Scientist: The target is the bacterial 3-oxoacyl-[acyl-carrier-protein] reductase MabA: MALVTGAGRGIGRAVAVRLSSQGYRVALTSRNADQLHETARACAGKSLVLPEDITSSEAIDRLFDTVEETWGGIEVLVANAGAATSAPVSRTTDEQWAQMLELNLTAPFRCIRRAIPTMLNQGHGRIVVVASVAAKKGEPYVSAYTASKHGVLGVVRSAAAEVAAKGITINAVCPGYVDSSMTERTIANIATATNRTTEQARAALEAKQPNGRLVTVDEVAEAVWLCVTNSALNGQGITIDGGGVQS

The starting design is a 68-residue minibinder: GKSLHELIEENYDGPDPDGVARYLVRVAARVRPEDLDEFLSIFWFAVQEIGLSEEQQLEVLSALQANQ

Where does it sit?

Colleague: Binder helix 1 and the following loop meet target P88, R91, Q96 and Y141. Helices 3 and 4 lie along the target's helical stretch from T183 to T194, with binder W44 reaching L205 and L214. All structures and outcomes here are model predictions, and experiments might show something different.

Scientist: What does I8F+Y23E+F45I+L64R do to that starting design?

Colleague: It is predicted to destabilize the complex severely. Originally, binder I8 rests against target P88 and Y141, and F45 against target A84 and V142, while Y23 and L64 only graze the target. The variant has no reliable pose, so its contacts are unknown and no single change can be blamed.

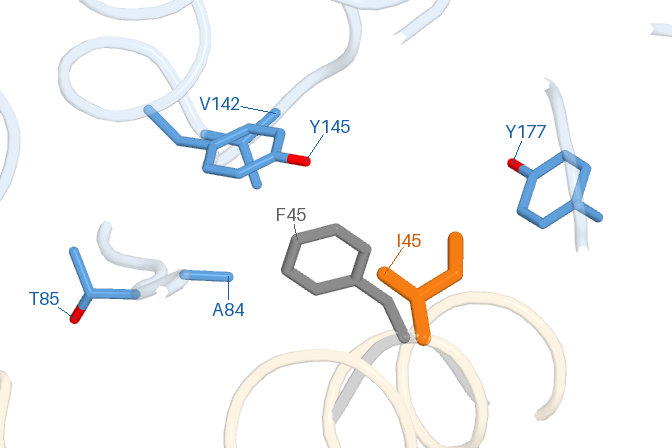
F45I, overlaid on the starting pose near target A84 and V142, with the old side chain gray, the new orange and target residues blue. The close-ups each come from a single predicted structure, whose polar contacts are dashed; the discussion ignores those that don't recur across predictions.

Scientist: How about H5E+W44L?

Colleague: That pair is predicted to destabilize the complex. In binder helix 1, position 5 loses its hydrogen bond to target Y141. In helix 3, tryptophan spans target Y177, T183, T186, L205 and L214, whereas leucine keeps only L205. Either loss could matter, and this variant cannot separate them.

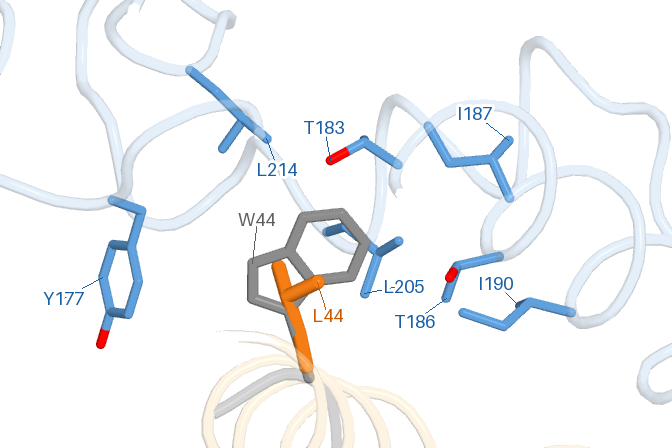
W44L among target Y177, T183, T186, L205 and L214.

Scientist: And Y12L+P15V, in the binder's first loop?

Colleague: The prediction is a less stable complex. Binder Y12 hydrogen-bonds to target Q96 and the backbone of S86. Leucine still lies against target A87, P88 and R91, but its side chain cannot form those bonds. Valine, like proline, contacts target Q96, so I suspect position 12, though neither change is isolated.

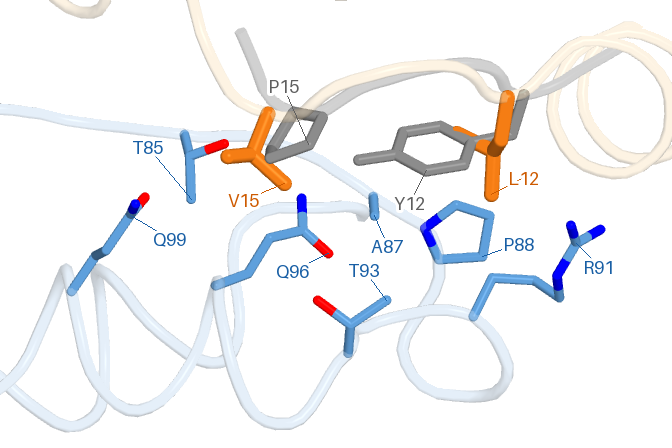
Y12L and P15V beside target A87, P88, R91 and Q96.

Scientist: What happens with F45V alone?

Colleague: It is predicted to destabilize the complex. The phenylalanine on binder helix 3 reaches target A84 and V142, while valine loses both and just brushes target Y177. Valine is probably too short to fill that space.

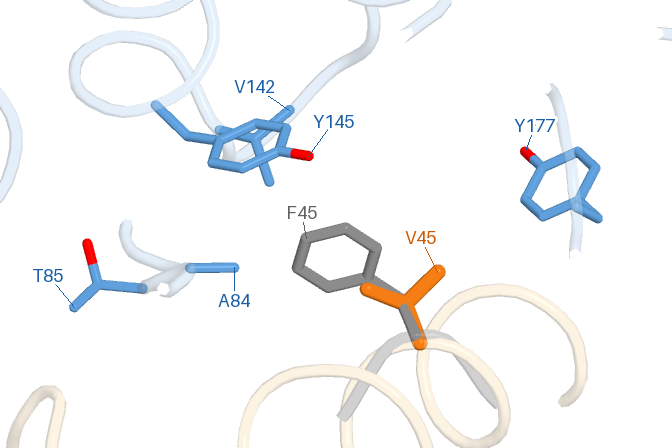
F45V near target A84, V142 and Y177.

Scientist: What about E9K+Q65M?

Colleague: Together they are predicted to destabilize the complex. Binder E9 touches target P88 and hydrogen-bonds to S90. Lysine gives up both, keeping only the backbone hydrogen bond with target R91, and may be unwelcome beside that arginine's positive charge. Methionine at the end of binder helix 4 meets target A193 just as glutamine does, making position 9 the likelier cause.

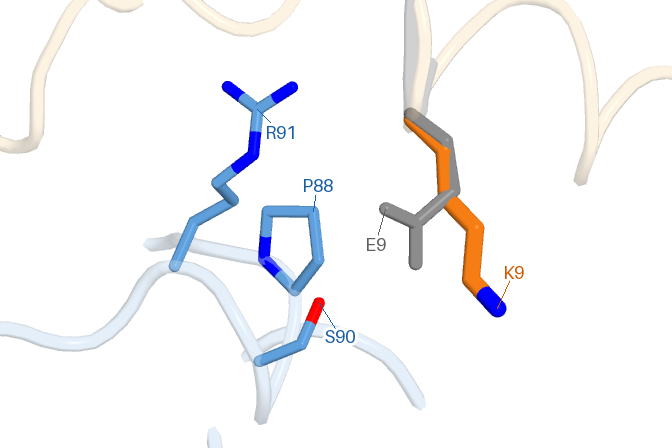
E9K beside target P88, S90 and R91.

Scientist: And next door, E10P?

Colleague: Predicted stability is about the same. Glutamate and proline both barely reach target R91. Proline can disrupt a helix, but this position near the end of binder helix 1 seems to tolerate it. The starting design remains the incumbent.

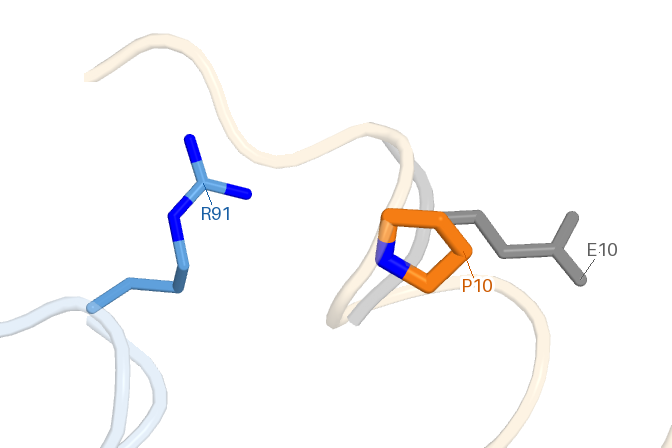
E10P near target R91.

Scientist: How does L64I fare?

Colleague: It is predicted to leave stability essentially unchanged. Either side chain on binder helix 4 only skims target A193 and T194, so the swap has little to act on. Binder L36 loses its contact with target T194 at no evident cost.

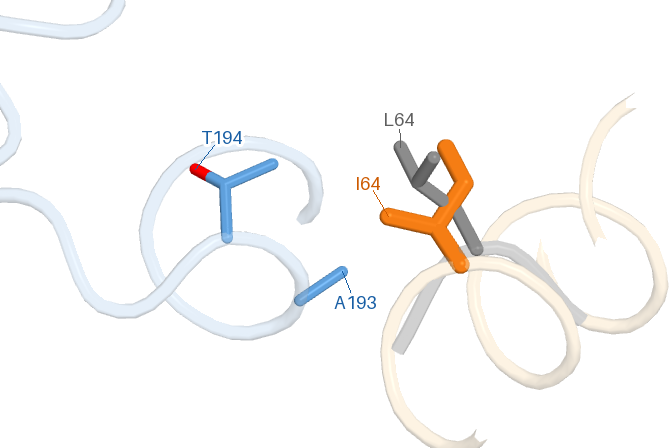
L64I near target A193 and T194.

Scientist: What about I8A+E9V?

Colleague: This pair is predicted to stabilize the complex, and it becomes the incumbent. Binder V9 gives up the hydrogen bond to target S90, but lies against both P88 and R91 and keeps the backbone bond with R91. A small nonpolar group may suit the proline ring and the arginine's hydrocarbon stem. Meanwhile, alanine at 8 largely withdraws from target P88 and Y141, and binder H5 loses its hydrogen bond to Y141. Neither change can take the credit alone.

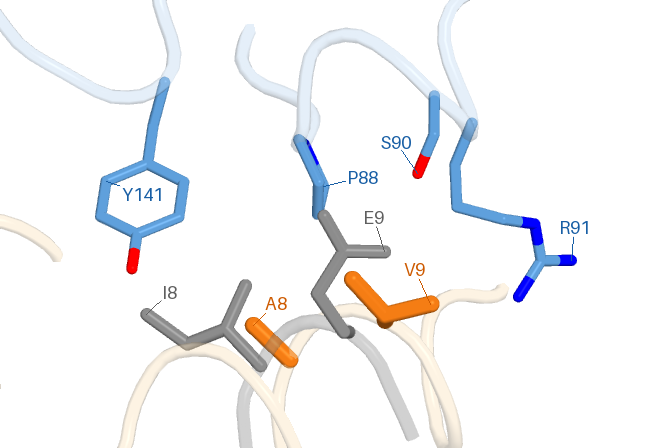
I8A and E9V beside target P88, S90, R91 and Y141.

Scientist: On that background, what does I50Q do?

Colleague: It is predicted to stabilize the complex further and is carried forward. In the loop after binder helix 3, isoleucine contacts target A84, T85 and S86. Glutamine keeps the latter two, while binder E49 takes up A84 and F45 gains T85. A polar side chain may suit these hydroxyl-bearing neighbors, although no new hydrogen bond appears in this variant.

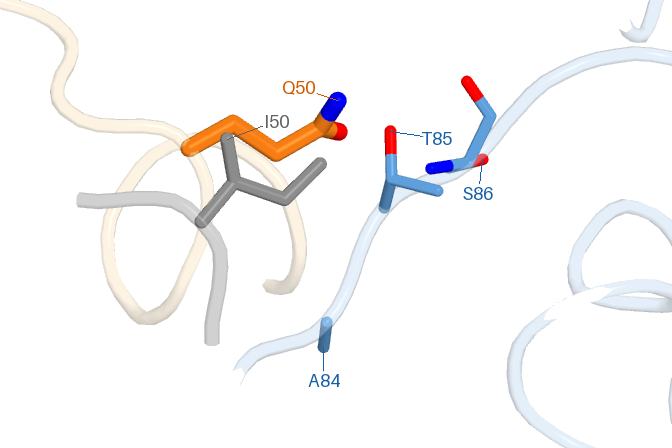
I50Q beside target A84, T85 and S86.

Scientist: And A8V+D37E?

Colleague: Predicted stability hardly moves, so the incumbent stays. Binder V8 restores contact with target P88 and Y141, and E37 on helix 3 keeps aspartate's salt bridge to target R196. Elsewhere, binder H5 regains its hydrogen bond, but W44 loses target L214 and L36 loses target T194. The gains and losses may cancel.

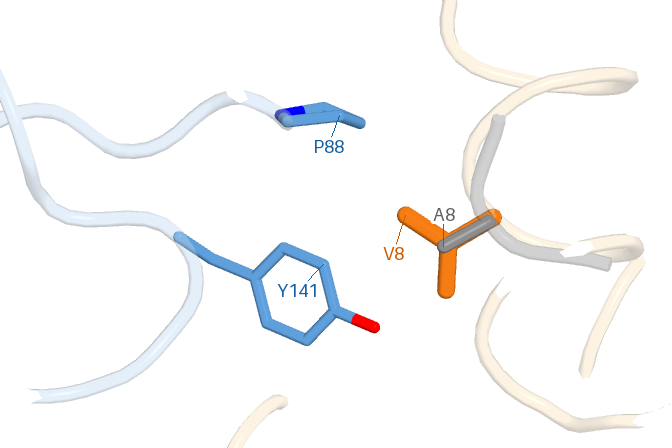
A8V near target P88 and Y141.

Scientist: What does L4F do?

Colleague: It is predicted to be roughly neutral for stability. Phenylalanine in binder helix 1 settles against target Y141, which leucine scarcely reaches, and binder S41 gains a hydrogen bond to target K208. The contacts don't explain why this brings no benefit.

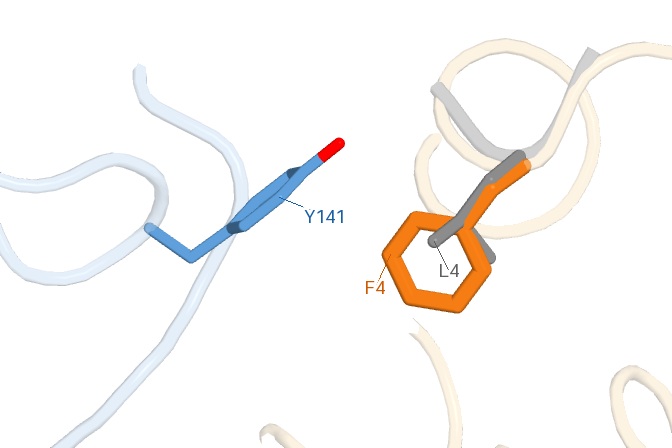
L4F beside target Y141.

Scientist: How about W44L+F45I+Q48E+E49F, all in binder helix 3?

Colleague: The complex is predicted to be about as stable as with the incumbent. Binder L44 keeps target L205 and gains M182, but loses T183, T186 and L214. Binder I45 loses target V142. Binder E48 trades a hydrogen bond to target S180 for one to S181 and a salt bridge with target R9, while F49 covers target A83 and A84. Those additions may offset the smaller side chains, so the aromatics at 44 and 45 appear replaceable in some settings.

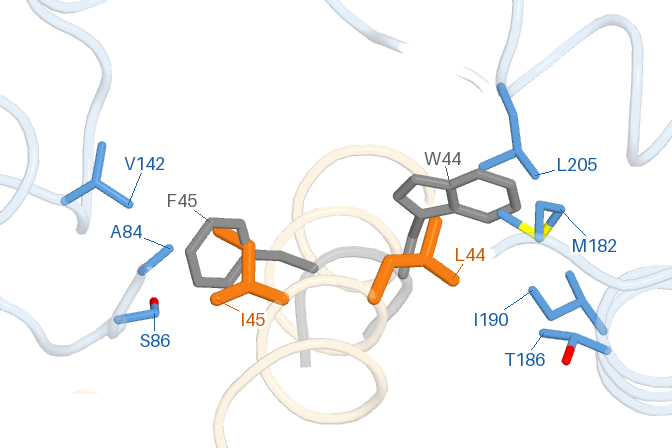
W44L and F45I near target A84, S86, V142, M182 and L205.

Scientist: What about Y12F+D37L?

Colleague: That variant is predicted to destabilize the complex. Binder F12 keeps tyrosine's contacts with target A87, P88 and R91, but without the hydroxyl it loses the hydrogen bonds to S86 and Q96. Binder L37 cannot form the salt bridge with target R196 and merely grazes A204. Both changes remove polar pairings, and either could be responsible.

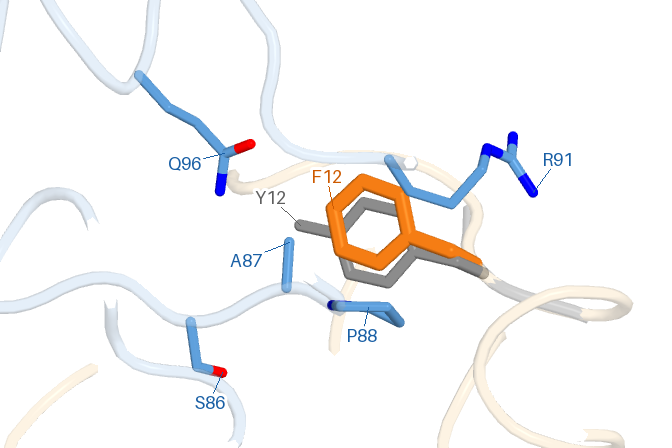
Y12F among target S86, A87, P88, R91 and Q96.

Scientist: And I42V+V47L?

Colleague: These helix 3 changes are predicted to destabilize the complex. Binder V42 still meets target Y141, with one carbon fewer than isoleucine. At binder position 47, valine rests against target M182, but the larger leucine only skims M182 and T186. Shape may matter more than bulk here, though the changes aren't separated.

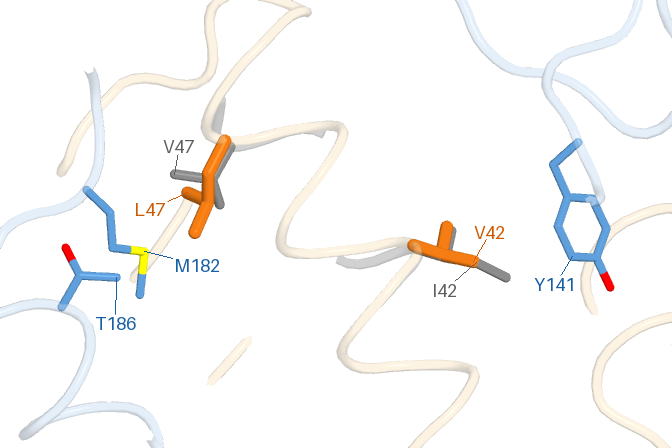
I42V and V47L near target Y141, M182 and T186.

Scientist: What happens with L36K+L40I+S41T+Q50N?

Colleague: It is predicted to destabilize the complex greatly. Binder K36 loses leucine's contact with target T194, and the shorter N50 no longer reaches target T85 and S86. Binder I40 keeps target I190 and adds L205, and T41 makes closer contact with target K208, but W44 loses target L214. The losses may add up, and no one change is shown to be the cause.

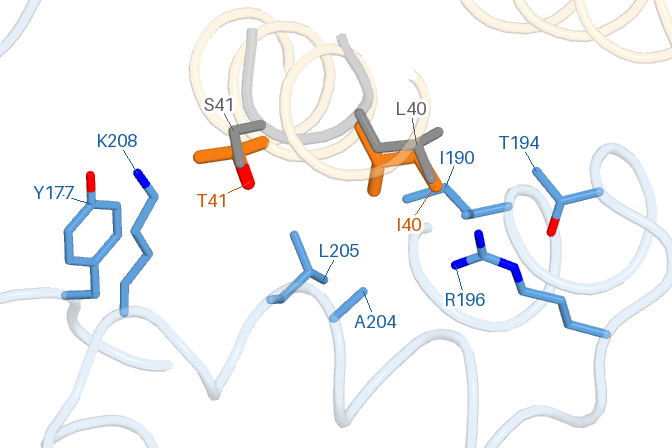
L40I and S41T near target I190, L205 and K208.

Scientist: How about V20T+Y23W+S41D+F43Y?

Colleague: This set is predicted to stabilize the complex and becomes the incumbent. On binder helix 2, W23 reaches target S86 and P88, where tyrosine has no lasting contact. On helix 3, D41 forms a salt bridge with target K208, which serine hardly touches. Binder Y43 meets target I190 as phenylalanine does, and position 20 stays off the interface. Binder Q50 also gains a hydrogen bond to target S86. The larger ring and the charge pair are plausible contributors, but neither is isolated.

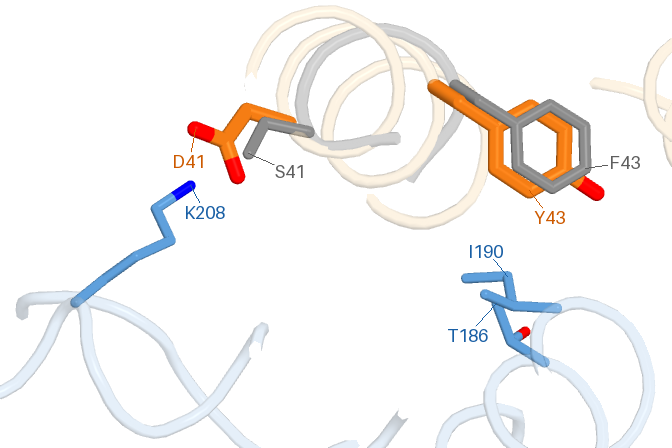
S41D and F43Y near target T186, I190 and K208.

Scientist: Which design is best overall?

Colleague: That one, carrying I8A+E9V+V20T+Y23W+S41D+F43Y+I50Q. It is predicted to form a far more stable complex than the starting design, and its modelled interface is confident.

Its sequence is: GKSLHELAVENYDGPDPDGTARWLVRVAARVRPEDLDEFLDIYWFAVQEQGLSEEQQLEVLSALQANQ

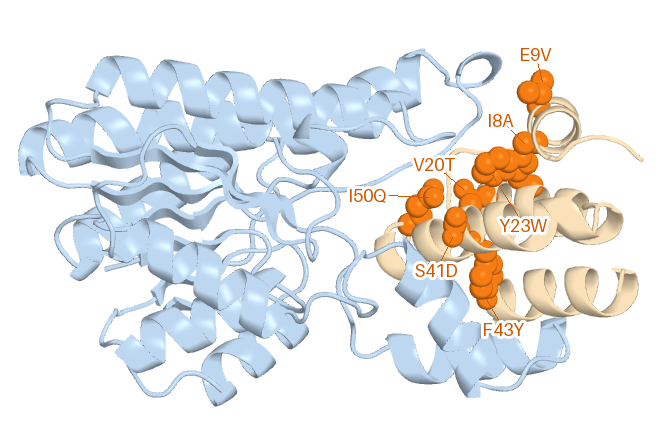
The final complex, with the target pale blue, the binder pale orange and side chains that differ from the start as orange spheres.

Scientist: So what does this target want from a binder?

Colleague: Around target S86 to Q96, the predictions favor tyrosine at binder position 12, whose hydroxyl can hydrogen-bond, and glutamine at 50. The best design also covers target P88 with valine at 9 and tryptophan at 23, though both arrive alongside other changes.

In helix 3, they favor substantial hydrophobic side chains at 44 and 45, with W44 reaching target L205 and L214, and F45 reaching target A84 and V142. Binder L40, Y43 and L61 surround target I190, and I42 meets target Y141. Acidic residues at 37 and 41 complement target R196 and K208.

The predictions argue most directly against shrinking binder F45 to valine. With less certainty, because the changes come in groups, they disfavor lysine at 9 or 36, losing the hydroxyl at 12 or the charge at 37, leucine at 47 and asparagine at 50. The swaps at peripheral binder positions 4, 10 and 64 make little predicted difference.